The target is a nucleoside phosphorylase domain-containing protein from Acetobacteraceae.

Target sequence: MTGHLGLSGLGVVVGLKAEAKLARRLFPAALVGISGATRAGADRAVSGLVAQGATRLLSFGLAAGLDPALHPGDLLVPDAILVDGRHLATDPSLRSLLGPGATGPLLHSDVLVASSAAKADLLARTGCRSLDMESGPVALAAEAAGLPFAVLRAVCDPAERTLPPAACIALQPDGTLQIVNLSRSILRQPSQIAALLALGRDASRAKTALLKSRTGSLDY

Starting minibinder sequence: MSLVVLVLFVVIAVLYQAFDYDEEDFEELEDEIEEMFEGDEEEFEEFKEYAKAFLEFAEENEDIDDIDEFLEEQLDDIRRRLRRR

In silico complex, binder last:
């Protein structure tokens, strides 16, 4: 498998089962762990990957943009993760194997950041260009294990978007689908439909960008 | 056709686009979805036709623009039928 020589021993951590399907398509030789977007889940996922022989770790999935210059579908290969007030550097060698993407720090958030105003404040306070709910705990677990790590994500939620209330329901970190509560929120306020469809399209653009980022890697 | 059909179809489309929700995931939640139609089996079957058609089309096609076009066509069809009620 000449296309994957530089990615030997890769363990990929995703937040959700659906992201695991995408990760397996992009990194067919990699081990995949699911964190459920929690700190305890990230610790368990990393421990499991190490036990299975992973020697390098990747946080993979979608992200929010904080920098207005980042648009849906833009790839992110951050050079650092800001978590618990610390900047944890990503591995330069692993980053180079992931291909081009926007650099700059990614902010870890334990909570969903829904409003464009909150995103602008976070950019101003932290200098982080992007944000997710998953990479911080993976970075901390990789540091504890002494393993190199990196992040590959794509923007699905741009800086200017304020998430409608239904999107905040759908993005519950425990991975439980709350379809009734989601549907009731939309029924109470159907004006959310256009914003939700736009978010869905942007998520599709982000996933397509991730798939295309690996087009030059051939598996024999 | 009621607003419930439109809303649940939007939910399915967004869950597919954001979370890679597929027909297997839909089948696991079918009973919860059916309860939202409050015994209106005809509306539930109409919703299922839209949901399964979209999920099948999305699974068979790789072009995001083609999937978006199909989704808009189905949304337009649902909106037209809502106005006929």
């Amino acid at each position: 498998m000449t296309g994957h020589l530089g990615l030997s021993g890769l363990g990929v951590v995703v937040g959700l089962k659906a992201e695991a399907k995408l990760a397996r398509r992009l990194f067919p030789a990699a081990l995949v762990g699911i964190s459920g977007a929690t700190r305890a889940g990230a610790d368990r996922a990393v421990s499991g990957l190490v036990a299975q022989g992973a020697t390098r770790l990747l946080s993979f999935g979608l992200a929010a943009g904080l920098d207005p210059a980042l648009h849906p579908g833009d790839l992110l290969v951050p050079d650092a993760i800001l978590v618990d007030g610390r900047h944890l550097a990503t591995d330069p060698s692993l980053r180079s194997l992931l291909g081009p993407g926007a650099t700059g720090p990614l902010l870890h958030s334990d909570v969903l950041v829904a409003s464009s105003a909150a995103k602008a404040d976070l950019l101003a306070r932290t200098g982080c260009r992007s944000l997710d709910m998953e990479s911080g705990p993976v970075a901390l677990a990789a540091e504890a294990a002494g393993l190199p790590f990196a992040v590959l994500r794509a923007v699905c939620d741009p800086a200017e978007r304020t998430l409608p209330p239904a999107a905040c329901i759908a993005l519950q970190p425990d991975g439980t689908l709350q379809i009734v509560n989601l549907s009731r929120s939309i029924l109470r306020q159907p004006s959310q439909i256009a914003a939700l469809l736009a978010l869905g399209r942007d998520a599709s653009r982000a996933k397509t960008a991730l798939l295309k980022s690996r087009t030059g890697s051939l598996d024999y | 056709m009621s607003l419930v059909v439109l809303v649940l179809f939007v939910v399915i489309a967004v869950l597919y686009q954001a979370f890679d929700y597929d027909e297997e995931d839909f089948e696991e939640l079918e009973d919860e979805i059916e309860e939202m139609f409050e015994g209106d089996e005809e509306e539930f079957e109409e919703f299922k036709e839209y949901a399964k058609a979209f999920l099948e089309f999305a699974e068979e096609n790789e072009d995001i623009d083609d999937i978006d076009e199909f989704l808009e066509e189905q949304l337009d069809d649902i909106r037209r039928r809502l106005r006929r009620r």

All structures and binding effects here are model predictions, and experiments might show something different.

## Variant 1

Problem: How does Val14Ala/Phe19Ile, in the binder's first helix, affect the starting design?

Solution: It is predicted to bind much worse. Binder Val14 packs against target Leu16's fellow leucine, Leu196, and binder Phe19 against target Leu16, whereas the replacements only graze these residues. Both smaller side chains probably leave hydrophobic surface uncovered, though their effects cannot be separated.

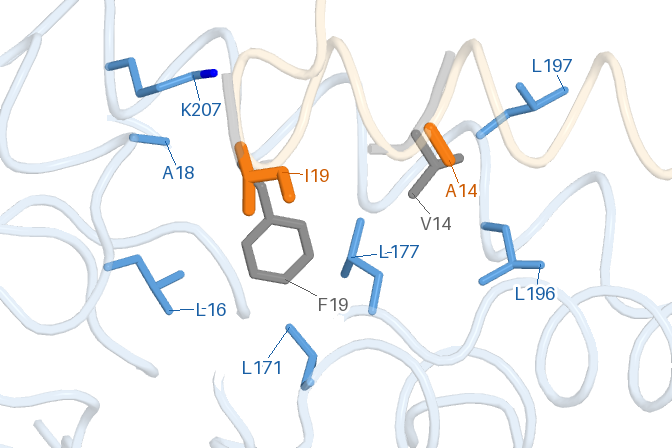
Phe19Ile/Val14Ala near target Leu16 and Leu196, with old side chains gray, new ones orange and target residues blue. The close-ups each come from a single predicted structure, whose polar contacts are dashed; the discussion ignores those that don't recur across predictions.

## Variant 2

Problem: What does Glu32Lys/Met36Leu do in the binder's second helix?

Solution: Predicted affinity falls. Binder Glu32 lightly touches target Ile179 and Val180, while lysine makes no lasting contact. Binder Met36 rests on target Val180 and Ser183, but leucine only brushes Ser183. A poorer fit, the charge reversal or both could be responsible.

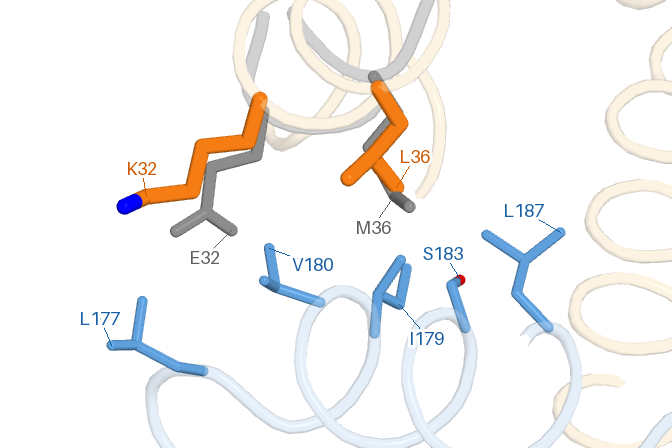
Met36Leu/Glu32Lys beside target Ile179, Val180 and Ser183.

## Variant 3

Problem: What follows from Leu3Ile/Leu8Lys, early in the first helix?

Solution: The pair is predicted to be very harmful. Originally, binder Leu3 packs against target Leu187 and binder Leu8 grazes target Ser183. The variant has no reliable placement, so its contacts are unknown. A charge beside this largely hydrophobic face may be costly, as may isoleucine's different branching.

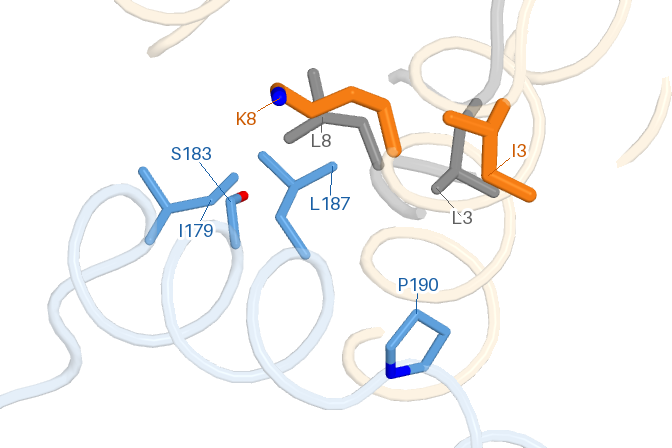
Leu3Ile/Leu8Lys near target Ser183 and Leu187.

## Variant 4

Problem: How does the binder fare with Ala18Asp/Ile64Leu?

Solution: It is far less likely to bind, by the model, and its position becomes uncertain. Binder Ala18 sits at the fringe of target Leu62, Ala203 and Lys207, while Ile64, in the fourth helix, lies against target Ser204 and Arg205. Aspartate may be hard to bury among the nonpolar residues, but the leucine could also contribute.

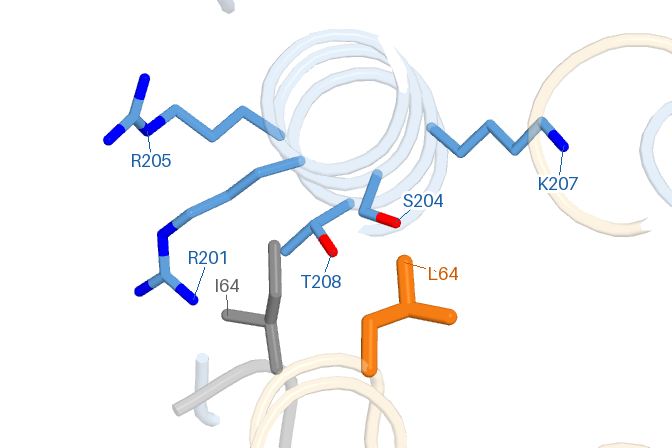
Ile64Leu near target Ser204 and Arg205.

## Variant 5

Problem: What happens with Glu32Leu/Leu75Tyr, in the second and fourth helices?

Solution: Predicted affinity drops steeply, and no dependable binding arrangement emerges. Before the change, binder Glu32 skims target Ile179 and Val180, and binder Leu75 meets target Leu197. Tyrosine may crowd that leucine pairing, or the partly exposed position 32 may prefer its glutamate.

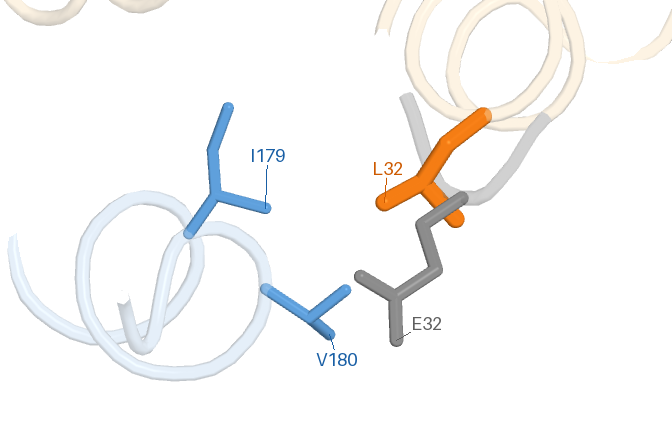
Glu32Leu beside target Ile179 and Val180.

## Variant 6

Problem: What is the effect of Val14Asp/Glu32Ile on the binder?

Solution: This variant is predicted to bind far worse and cannot be placed with confidence. Aspartate replaces the valine that covers target Leu196, and burying a charge there is plausibly expensive. Isoleucine also replaces the glutamate near target Ile179 and Val180, so the cause remains open.

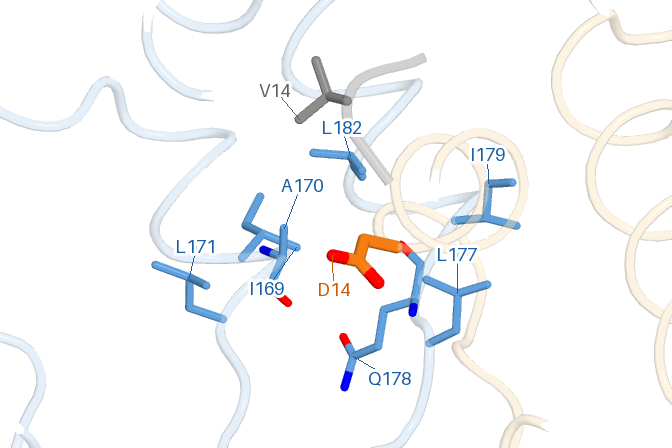
Val14Asp, with the variant laid onto the earlier design's pose, shown with target residues including Leu171, Leu177 and Leu182.

## Variant 7

Problem: How does Leu6Ile/Gln17Arg change the first helix's fit?

Solution: The substitutions are predicted to be harmful. Like glutamine, binder Arg17 lies on target Gly200 and hydrogen-bonds through its backbone to Lys207. It adds packing on target Arg201 and a hydrogen bond to Ser204, and binder Leu15 gains target Leu182. However, binder positions 6, 19 and 75 lose their packing on target Ile193, Leu16 and Leu197, respectively. These hydrophobic losses seem to outweigh the gains.

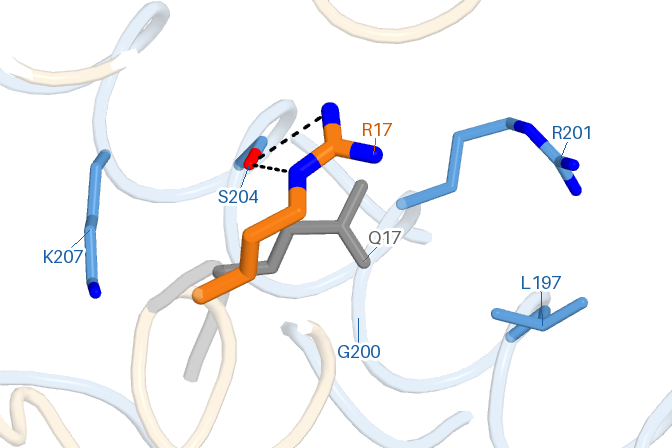
Gln17Arg near target Gly200, Arg201, Ser204 and Lys207.

## Variant 8

Problem: What comes of Val4Thr/Phe19Leu, at opposite ends of the first helix?

Solution: Binding becomes less likely, by the model. Threonine gives up binder Val4's faint contact with target Leu187, and leucine only skims target Leu16, where Phe19 packs. Binder Met36 also loses target Val180. As with isoleucine earlier, an aliphatic side chain appears to lack the ring's reach.

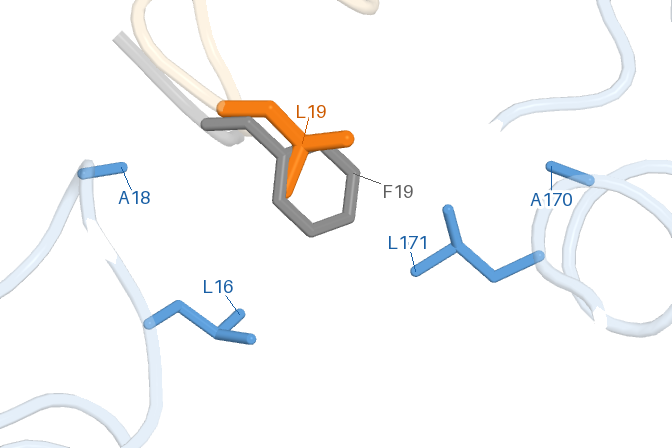
Phe19Leu near target Leu16 and Ala18.

## Variant 9

Problem: How does the binder respond to Gln17Asn/Asp68Asn?

Solution: It is predicted to bind much worse, with no trustworthy placement. Binder Gln17 originally covers target Gly200, and Asp68, in the fourth helix, lies against target Arg201. Shortening the first may loosen packing, while neutralizing the second may remove an attraction to the arginine.

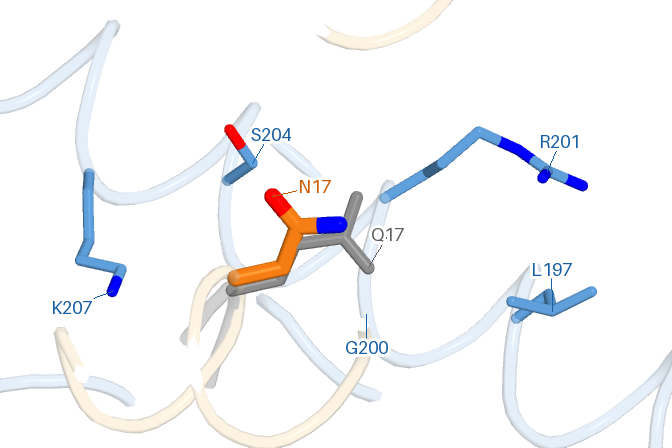
Gln17Asn near target Gly200 and Lys207.

## Variant 10

Problem: What does Val11Ile/Ala18Met do along the first helix?

Solution: Predicted affinity rises. Binder Ile11 keeps valine's packing on target Ile179 and Leu182 and extends to Ser183 and Ile186. Where alanine makes only glancing contacts, binder Met18 settles against target Leu171, Leu199 and Ala203. Both larger side chains probably fill spare nonpolar space, though neither is tested alone. This becomes the best design so far, and both substitutions carry forward.

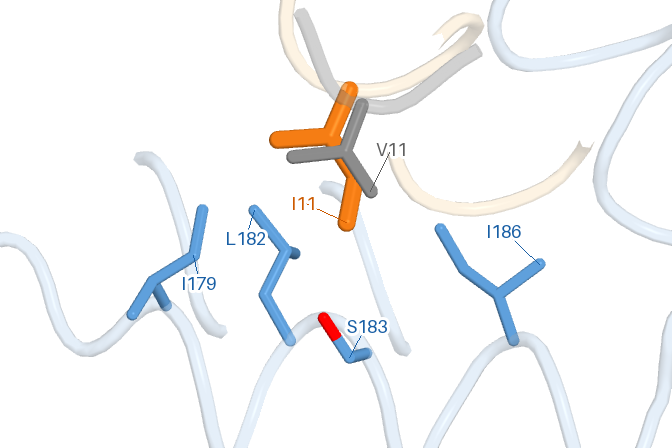
Val11Ile against target Ile179, Leu182, Ser183 and Ile186.

## Variant 11

Problem: How does Met36Val/Ala51Gly affect the best design so far?

Solution: The pair is predicted to be helpful. Binder Val36 retains methionine's packing on target Val180 and Ser183, while position 51, in the third helix, has no stable target contact either way. Elsewhere, binder Val4, Leu29 and Glu32 now pack on target Leu187, Ile179 and Gln178, respectively. Compact valine may let the helices sit closer, or glycine may adjust the fold. Both join the best design so far.

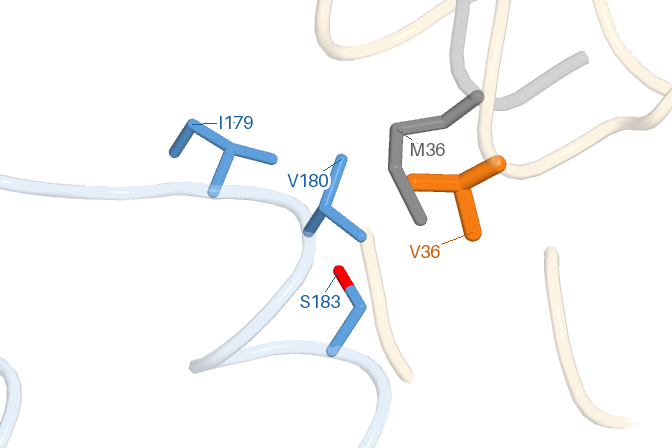
Met36Val against target Val180 and Ser183.

## Variant 12

Problem: What happens when Gln17His/Ile64Pro is added?

Solution: The result is predicted to bind worse than the best design so far. Binder His17 keeps glutamine's contacts and adds a hydrogen bond to target Ser204. Pro64, however, leaves target Ser204 and Arg205 and merely grazes Thr208. Binder Glu32 loses its contact with target Gln178 and its hydrogen bond to the Val180 backbone, and binder Leu75 loses target Leu197. Proline may distort the fourth helix, but histidine could share the blame.

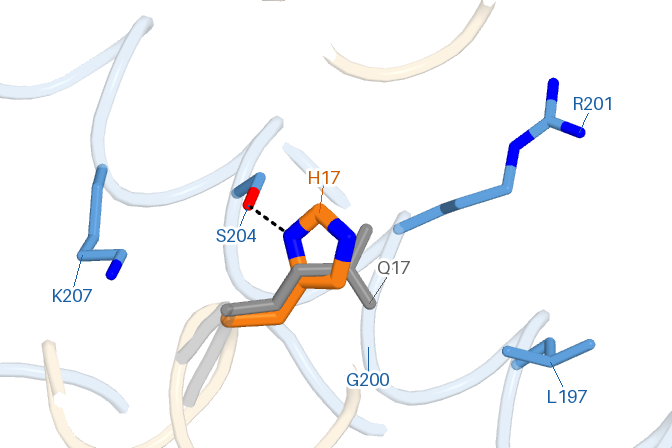
Gln17His near target Gly200, Ser204 and Lys207.

## Variant 13

Problem: What does Leu71Glu/Glu72Asp do in the fourth helix?

Solution: Predicted affinity falls sharply. Binder Asp72 preserves the salt bridge to target Arg201. Like leucine, Glu71 only brushes target Leu197, and it now grazes Arg201 too, while binder Gln17 gains packing on target Ser204. These contacts do not explain the drop. Losing a leucine may weaken the binder's own core.

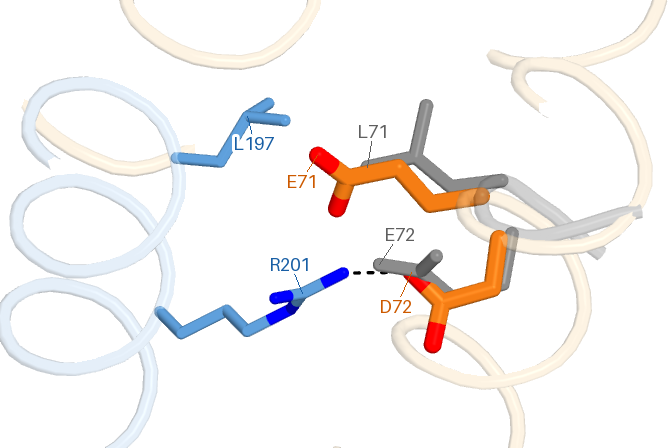
Leu71Glu/Glu72Asp near target Leu197 and Arg201.

## Variant 14

Problem: How does Glu72Asp/Leu82Ile, in the same helix, compare with the best design so far?

Solution: It is predicted to be harmless, with about the same outcome, and is not carried forward. Either acid at binder position 72 pairs with target Arg201, and neither residue at 82 steadily touches the target. Since Glu72Asp is tolerated here, Leu71Glu is the likely cause of the previous variant's drop.

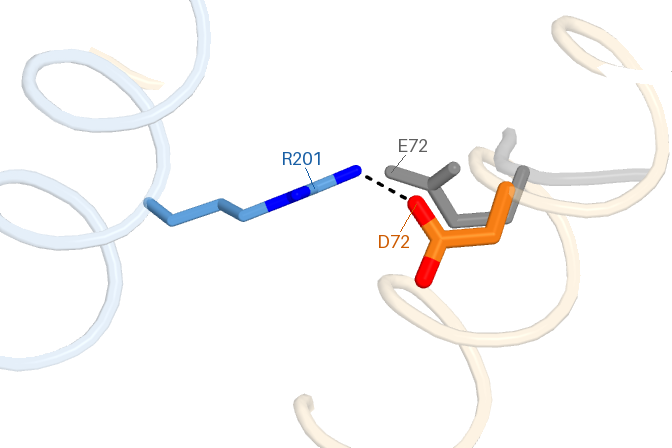
Glu72Asp beside target Arg201.

## Variant 15

Problem: What is the effect of Gln17His/Glu46Asp?

Solution: This variant is much less likely to bind, by the model. Binder His17 retains the contacts with target Gly200 and Lys207, and both packs on and hydrogen-bonds to Ser204. Binder Leu29 gains target Leu177, but binder Leu75 again loses target Leu197. Position 46, in the third helix, stays clear of the target, although aspartate could weaken that helix. The contacts do not account for so large a drop.

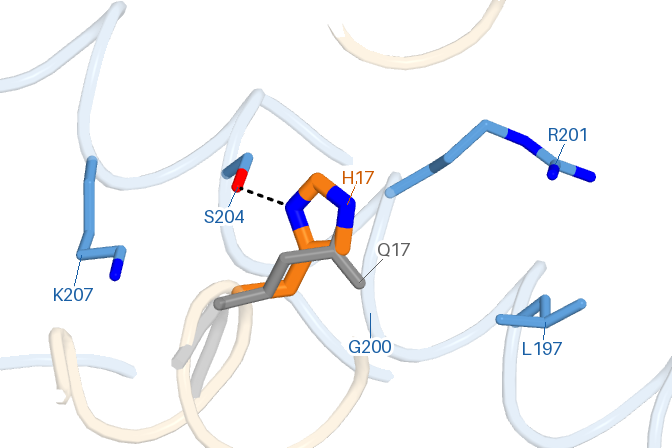
Gln17His beside target Leu197, Gly200, Ser204 and Lys207.

## What the target wants

The best design overall is variant 11, which carries Val11Ile/Ala18Met/Met36Val/Ala51Gly. It is predicted to bind much better than the starting design, with a confidently modelled interface.

Final sequence: MSLVVLVLFVIIAVLYQMFDYDEEDFEELEDEIEEVFEGDEEEFEEFKEYGKAFLEFAEENEDIDDIDEFLEEQLDDIRRRLRRR

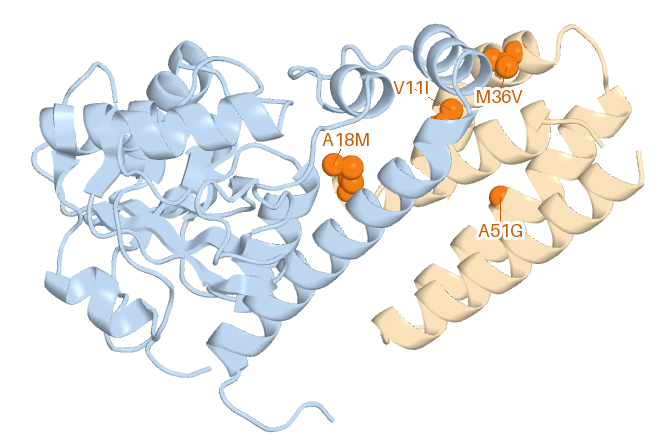
The final complex, with the target pale blue, the binder pale orange and side chains that differ from the start as orange spheres.

The predictions favor a continuous hydrophobic face on the binder's first helix. Leu3, Val4, Leu6, Val7, Val10, Ile11 and Val14 cover the target surface formed by Leu182, Ile186, Leu187, Ile193, Leu196 and Leu197. Further along, binder Met18 reaches target Leu171 and Leu199, and the ring of Phe19 meets target Leu16. Glutamine remains preferred at binder position 17, over target Gly200.

In the second helix, the model favors nonpolar Leu29, Ile33 and Val36 against target Ile179 and Val180, with binder Glu32 hydrogen-bonding to their backbone. In the fourth, it favors Ile64 against target Ser204 and Arg205, Leu75 on target Leu197, and acids at 68 and 72 facing target Arg201. Binder Asp20 and Asp25 add salt bridges to target Lys207 and Lys17.

Because substitutions come in pairs, most individual effects are inferred. Still, the predictions argue against charges at binder positions 8, 14, 18 and 71, smaller side chains at 14 and 19, replacing Glu32, proline at 64, and trading hydrophobic packing for an extra hydrogen bond.